Q: The target is peptide-methionine (R)-S-oxide reductase from Actinomycetota: MNTTTSGVYRCRACNADLFRSDAKFDSHCGWPSFYQPSDRDNVILREDRGLGTIRTEVLCGTCGSHLGHVFDDAPQTPTGDRYCINSVSLMLDGQD

The starting nanobody, numbered sequentially like the target, is: EVQLVESGGGLVQPGGSLRLSCAASGRTSNIVAVGWFRQAPGQEREFVALIDFLRGTTDYSDSAKGRFTISRDNAKNTVYLQMNSLKPEDTGVYFCAAEAYTYTREVYWGQGTQVTVSS

Co-folded model of the target and the binder:
């Protein structure tokens, strides 16, 4: 999903503030990508053991909804992180 | 929900090749990884190969490295396992499995396809 500048991405389930559009970047993974949340306390990170791999799952800190995963494979960004977030979990203020 | 159908199994002589297909249908846009597993009679199901869609990486068991290649055709929602230099110990039922997030994390399994390597 491509949006231009400024805006707040909120949890679709509970409307919590999660990500800002100025932290969004194109990672070519097919899902929206951010290098940081709006506030570290707005998300919960936990270990996620899938089919033969371990990932860090990202949950909404308010309601616990699954949002996506975070990877440390984006050194071109200010944090080096890639929050790969399912677009169906997010809602952009002023867009629906 | 996701449905997986494996195909491409059969009888092959040692040293031969087979290409397995895992065709996915249903809510395929939520699939994050696909793996191949195999089970010989009297044995536990064992990991063979994985393709991780989020990282864009592949991983293989020690027995598969150098002989098997997992790949994906995005347009067809199909994952392949190219198996070369087959040995009798590769005989078994091969299952594909998909990890997906629809509401929660779920793992879907195919019904399996038989691979038999014998002279």
């Amino acid at each position: 999903m491509n949006t231009t500048t400024s805006g707040v991405y909120r949890c679709r389930a509970c409307n919590a503030d999660l990500f800002r559009s100025d932290a969004k970047f194109d990672s070519h993974c097919g899902w929206p990508s951010f290098y940081q949340p709006s506030d570290r306390d707005n998300v919960i990170l936990r270990e996620d053991r899938g089919l033969g791999t371990i990932r860090t799952e990202v949950l909404c800190g308010t309601c616990g909804s699954h949002l996506g995963h975070v990877f440390d494979d984006a050194p071109q960004t200010p944090t080096g992180d890639r929050y790969c977030i399912n677009s169906v979990s997010l809602m952009l203020d002023g867009q629906d | 929900e996701v449905q997986l159908v494996e195909s491409g199994g059969g009888l092959v002589q040692p040293g031969g090749s087979l290409r397995l297909s895992c065709a996915a249908s249903g809510r395929t846009s939520n699939i994050v990884a696909v793996g191949w597993f195999r089970q010989a009679p009297g044995q536990e199901r064992e990991f063979v190969a994985l393709i991780d869609f989020l990282r864009g990486t592949t991983d293989y068991s020690d027995s598969a490295k150098g002989r098997f290649t997992i790949s994906r055709d995005n347009a067809k929602n199909t994952v392949y396992l190219q198996m070369n230099s087959l040995k009798p110990e590769d005989t078994g039922v091969y299952f594909c499995a998909a990890e997906a997030y629809t509401y929660t994390r779920e793992v879907y399994w195919g019904q399996g396809t038989q691979v038999t390597v014998s002279s």

A: All structures and binding effects here come from computation rather than measurement.

Q: Which better describes the mutant with serine 29 to asparagine, leucine 50 to phenylalanine and tyrosine 101 to glutamine: a stronger binder than the starting design, or a weaker one?

A: A much weaker one, by prediction. Originally, Ser29 in CDR1 grazes target Trp31, Leu50 in CDR2 rests against target Leu51 and Thr53, and Tyr101 in CDR3 engages target Asp48, His66 and His69. The mutant has no reliable pose, and the blame cannot be divided. The starting design remains the reference, the best so far.

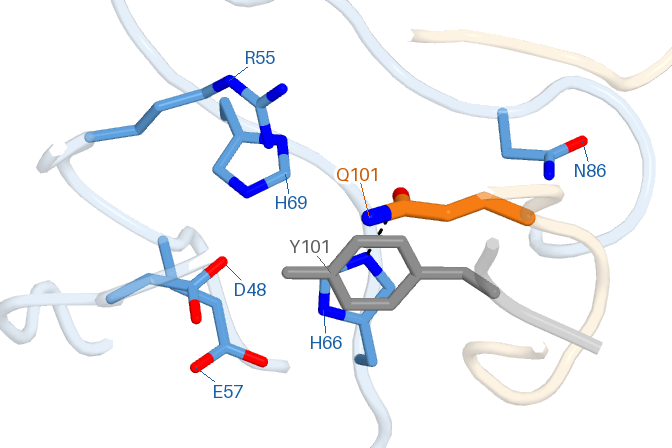
Tyrosine 101 to glutamine near target Asp48, His66 and His69, with the old side chain gray, the new one orange and target residues blue. Throughout, dashed lines are the polar contacts of just the one model drawn; the text counts only contacts that most of the models share.

Q: Does arginine 55 to tyrosine favour binding or disfavour it?

A: It strongly disfavours it, the prediction says. The binder's Arg55, in CDR2, hydrogen-bonds to target Thr53 and the Ile54 backbone and lies against Phe71, despite the like charge of the target's own Arg55 nearby. Tyrosine cannot be placed with confidence; perhaps its rigid ring fits poorly where a flexible chain lay.

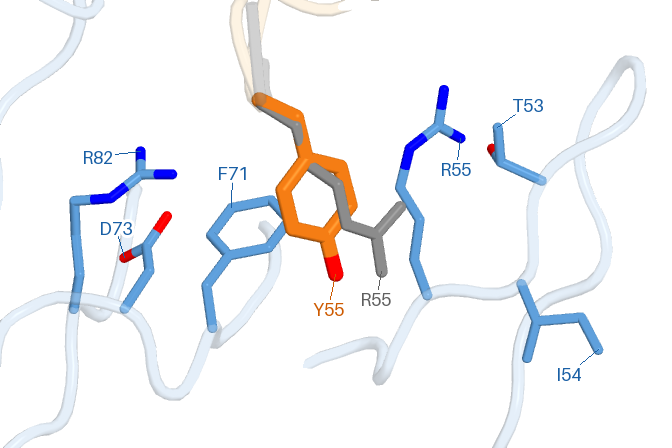
Arginine 55 to tyrosine, with target Thr53, Ile54, Arg55 and Phe71.

Q: Describe how tyrosine 101 to glutamine, on its own, binds compared with the reference.

A: It is predicted to bind more weakly. Tyrosine hydrogen-bonds to target Asp48 and lays its ring against His66 and His69. The glutamine mutant's pose is uncertain, but glutamine can also hydrogen-bond, so the missing aromatic surface is the likelier cause.

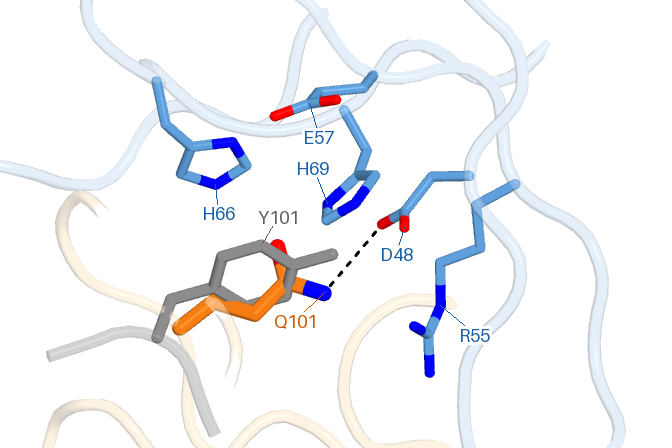
Tyrosine 101 to glutamine, with target Asp48, His66 and His69.

Q: Any binding penalty from arginine 105 to threonine?

A: Yes, a large predicted penalty. Arg105 in CDR3 forms a salt bridge with target Asp48 and a hydrogen bond to the Arg49 backbone. No dependable pose emerges with threonine, which is uncharged and probably too short to replace those links.

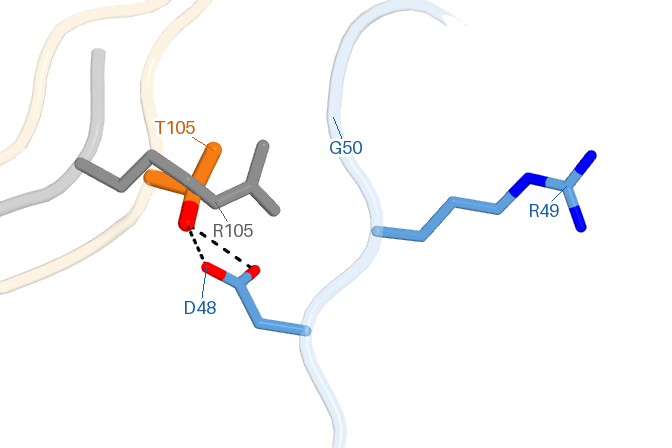
Arginine 105 to threonine, with target Asp48, Arg49 and Gly50.

Q: Is the mutant with alanine 33 to phenylalanine, arginine 55 to lysine and alanine 98 to proline a stronger binder or a weaker one?

A: A far weaker one, as modelled. Ala33 in CDR1 and Ala98 in CDR3 only brush target Leu51, with Ala33 also near target Arg55. Added bulk, a constrained backbone or the loss of arginine's hydrogen bonds could each matter, but the pose is too uncertain to tell.

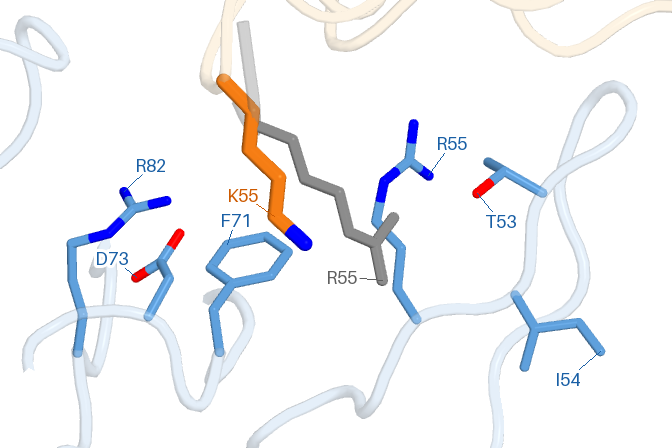
Arginine 55 to lysine, with the mutant laid onto the reference pose, near target Thr53, Ile54 and Phe71.

Q: Do serine 29 to aspartate and tyrosine 101 to histidine together favour binding or disfavour it?

A: They are predicted to disfavour it. Asp29 loses serine's faint touch on target Trp31. His101 stays against target His69 and gains a backbone hydrogen bond to Asn86, but lets go of Asp48 and His66. A smaller ring may cover too little, though neither mutation is isolated.

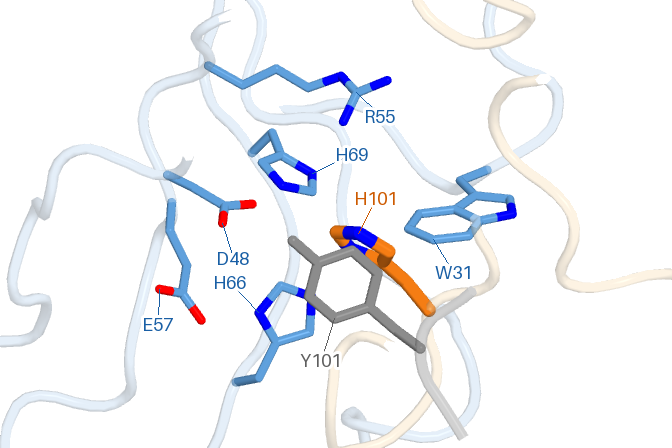
Tyrosine 101 to histidine, with target Asp48, His66 and His69.

Q: How does the mutant with leucine 50 to valine, tyrosine 101 to histidine and arginine 105 to glutamate bind, compared with the reference?

A: More weakly, in the model, and without a trustworthy pose. Valine offers less surface to target Leu51 and Thr53, histidine shrinks the ring at 101, and glutamate puts a negative charge where arginine paired with target Asp48. Any of these could contribute.

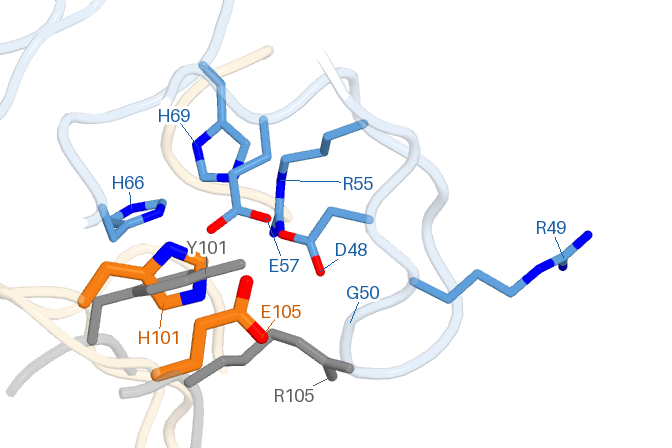
Tyrosine 101 to histidine and arginine 105 to glutamate, with target Asp48, Arg49, His66 and His69.

Q: Any penalty from leucine 50 to proline, leucine 54 to arginine and arginine 55 to lysine?

A: Yes, a computed penalty. All lie in CDR2, where Leu54 nestles against target Trp31, His69 and Phe71 and its backbone hydrogen-bonds to Arg82. Arginine there would bring charge to an aromatic patch flanked by target arginines, and proline could distort the strand at 50. With no settled pose, these remain guesses.

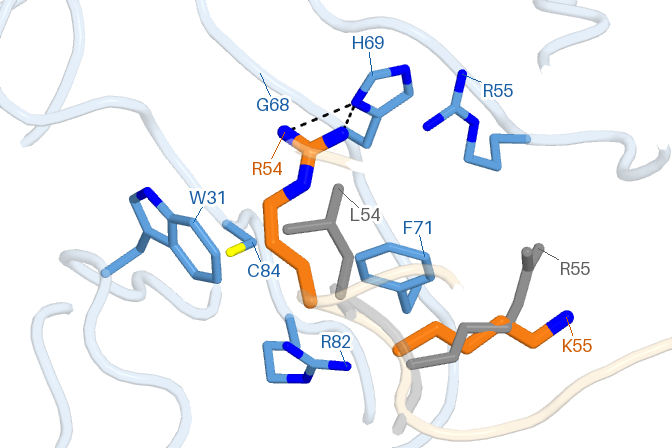
Leucine 54 to arginine and arginine 55 to lysine, with target Trp31, His69, Phe71 and Arg82.

Q: Stronger or weaker than the reference: tyrosine 101 to tryptophan with arginine 105 to proline?

A: Weaker, by prediction. Trp101 trades tyrosine's hydrogen bond for broad contact with target Asp48, Glu57, His66 and His69, plus a backbone hydrogen bond to Asn86. Pro105 makes no lasting contact, giving up the Asp48 salt bridge and the Arg49 backbone bond. That loss may outweigh anything the larger ring adds.

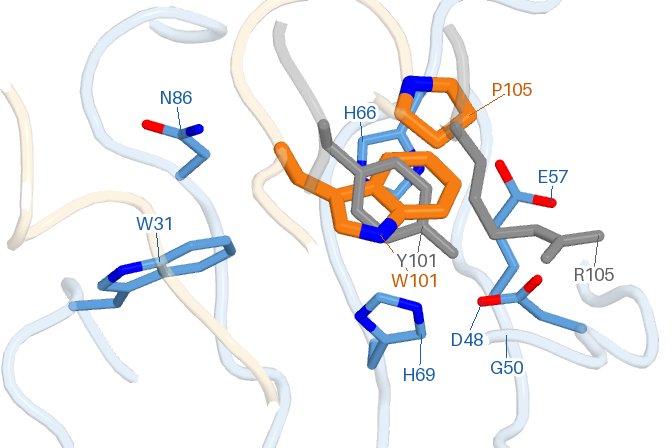
Tyrosine 101 to tryptophan and arginine 105 to proline, with target Asp48, Glu57, His66 and His69.

Q: Do arginine 55 to glutamine and alanine 98 to glycine favour binding or disfavour it?

A: Neither, it seems; predicted binding is about the same. Gln55 keeps the contact with target Phe71 and sheds the hydrogen bonds to Thr53 and Ile54, but also the like charge beside target Arg55, so the effects may cancel. Gly98 skims target Leu51 as alanine does. The starting design is still the reference.

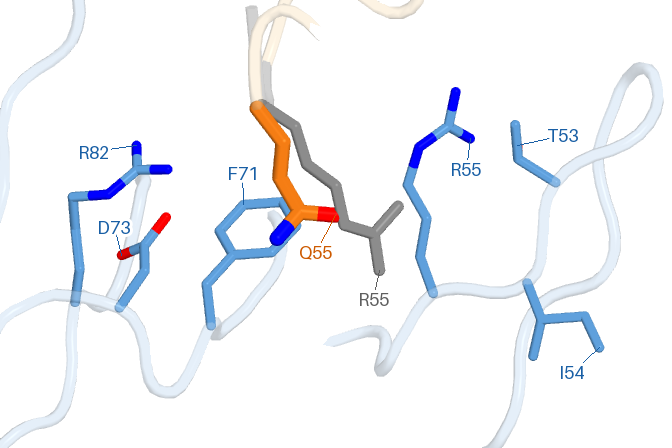
Arginine 55 to glutamine, with target Thr53, Ile54, Arg55 and Phe71.

Q: Describe how tyrosine 101 to tryptophan alone binds compared with the reference.

A: It is predicted to bind more tightly. Trp101 loses the hydrogen bond to target Asp48, keeps His66 and His69, and adds a backbone hydrogen bond to Asn86. Histidine made that backbone bond too, so the larger ring is the more plausible benefit. The result also points to Pro105 as the liability in the earlier pair. This mutant becomes the reference.

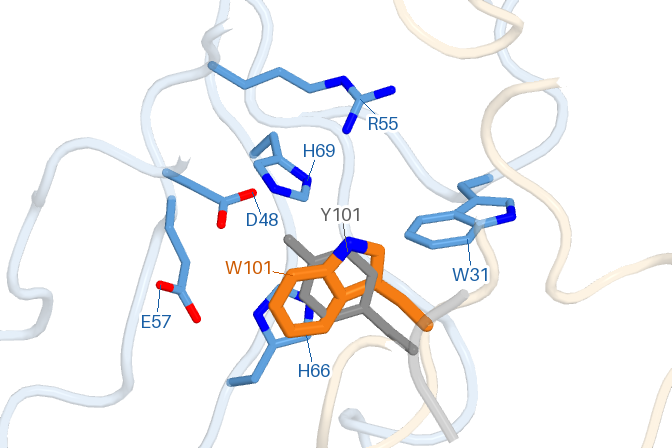
Tyrosine 101 to tryptophan, with target Asp48, His66 and His69.

Q: Any penalty from asparagine 30 to serine with tryptophan 101 to tyrosine?

A: Yes, a heavy one in the prediction. Tyr101 regains the hydrogen bond to target Asp48 but drops the one to Asn86. In CDR1, Ser30 loses asparagine's light touch on target Trp31 and Asn86, and binder Val32 slips off Trp31. The drop exceeds what tryptophan gained, suggesting that Asn30 helps position this loop.

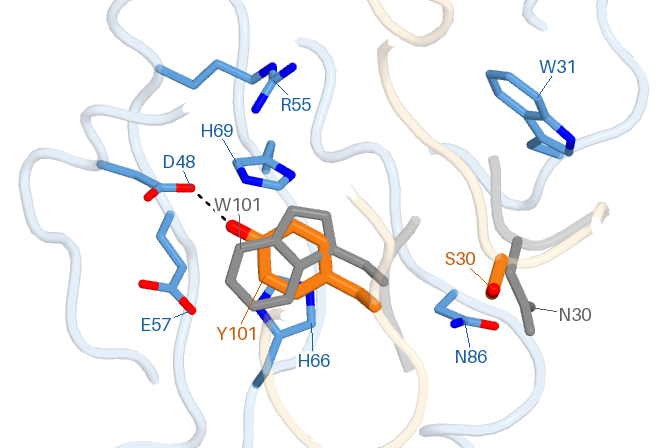
Tryptophan 101 to tyrosine and asparagine 30 to serine, with target Trp31, Asp48, His69 and Asn86.

Q: Which describes the mutant with valine 32 to isoleucine, threonine 102 to valine and arginine 105 to lysine: a stronger binder or a weaker one?

A: A stronger one, as computed. In the reference, Arg105 now merely rests on target Gly50; lysine restores the Asp48 salt bridge and the Arg49 backbone bond. Ile32 keeps the contact with target Trp31, and Val102 grazes Val88 as well as His66 and Asn86. Framework Phe47 settles on target Gly52, while binder Glu99 leaves Gly50 and Trp101 loses its Asn86 bond. No single mutation can be credited, and all three enter the reference.

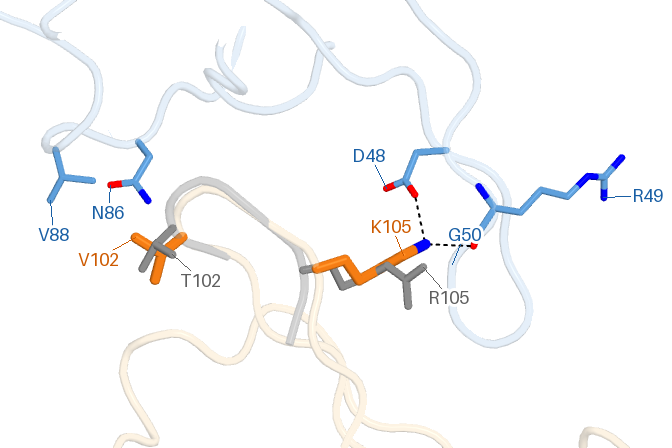
Arginine 105 to lysine and threonine 102 to valine, with target Asp48, Arg49, Asn86 and Val88.

Q: Do leucine 54 to aspartate and tyrosine 103 to phenylalanine favour binding or disfavour it?

A: The prediction is that they disfavour it. Asp54 gains a salt bridge with target Arg55 and keeps Phe71 and Arg82, but loses His69. In CDR3, Phe103 presses on target Val88, which tyrosine only brushed, while binder Phe47 leaves Gly52. Stripping water from a carboxylate beside aromatic rings may cost more than the bridge returns, though either mutation could be responsible.

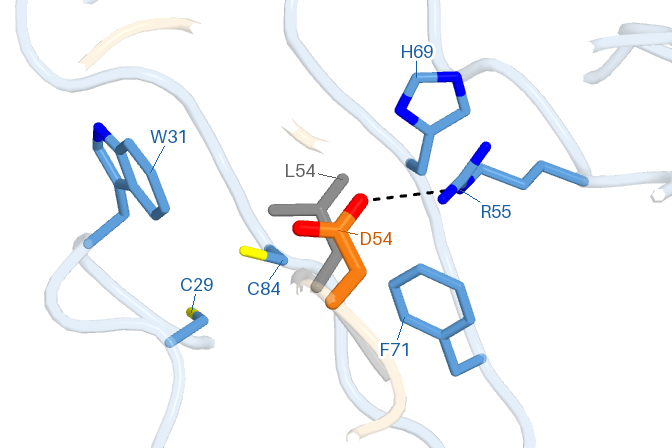
Leucine 54 to aspartate, with target Arg55, His69 and Phe71.

Q: How does the mutant with valine 34 to isoleucine and valine 107 to isoleucine bind, compared with the reference?

A: More tightly, the model says. In CDR1, Ile34 just reaches target Leu51, where valine had no steady contact. In CDR3, Ile107 turns a glancing touch on Leu51 into real packing, and binder Glu99 returns to target Gly50. The extra carbons probably enclose that leucine better. Both mutations carry forward.

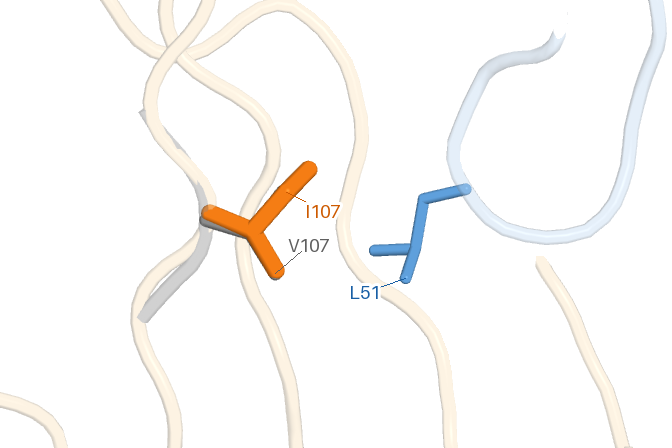
Valine 107 to isoleucine, with target Leu51.

Q: Any binding penalty from lysine 105 to proline?

A: Yes, a severe predicted penalty. Proline makes no stable contact, so the salt bridge to target Asp48 and the Arg49 backbone bond vanish. Binder Phe47 also leaves Gly52, and Tyr103 loses a hydrogen bond to the target's Val88 backbone, hinting that the damage spreads beyond one side chain. Lysine stays.

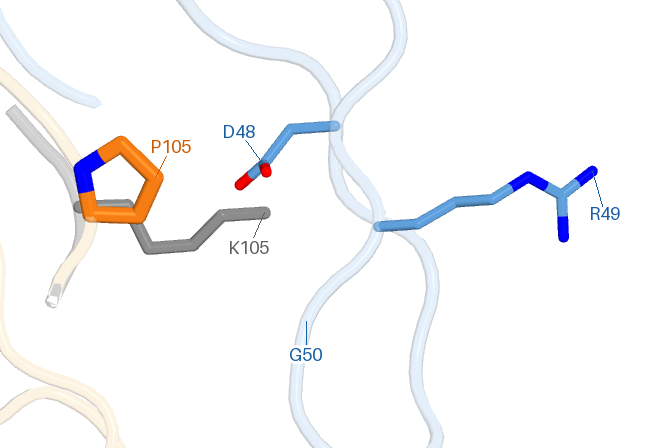
Lysine 105 to proline, with target Asp48, Arg49 and Gly50.

Q: Which design comes out best?

A: The one carrying Ile32, Ile34, Trp101, Val102, Lys105 and Ile107, predicted to bind far better than the start, with a confidently modelled interface: EVQLVESGGGLVQPGGSLRLSCAASGRTSNIIAIGWFRQAPGQEREFVALIDFLRGTTDYSDSAKGRFTISRDNAKNTVYLQMNSLKPEDTGVYFCAAEAWVYTKEIYWGQGTQVTVSS

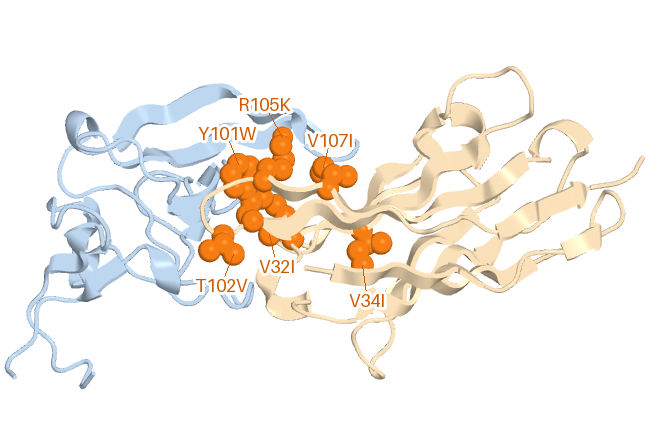
The whole final complex, with the target pale blue, the binder pale orange and side chains that differ from the start as orange spheres.

Q: What does this target want from a binder?

A: The predictions favour a hydrophobic enclosure for target Leu51, built from binder Phe37, Leu50, Ala97 and Ile107, with Phe47 against Gly52. They favour a large aromatic at 101, tryptophan best among those tried, against target Glu57, His66 and His69. Position 105 does best with a long, positive side chain that reaches target Asp48 and the Arg49 backbone.

Binder Ile32 and Leu54 supply nonpolar surface for target Trp31, and Leu54 also for Phe71. Binder Asp52 and Glu99 pair with target Arg55, although neither was varied. The binder's own position 55 seems to suit a flexible polar chain, arginine or glutamine, lying on Phe71.

The predictions argue against threonine or proline at 105, glutamine at 101 and tyrosine at 55. Less certainly, because they came with other mutations, they also discourage a charge at 54, glutamate at 105, histidine at 101, serine at 30 and replacing Leu50.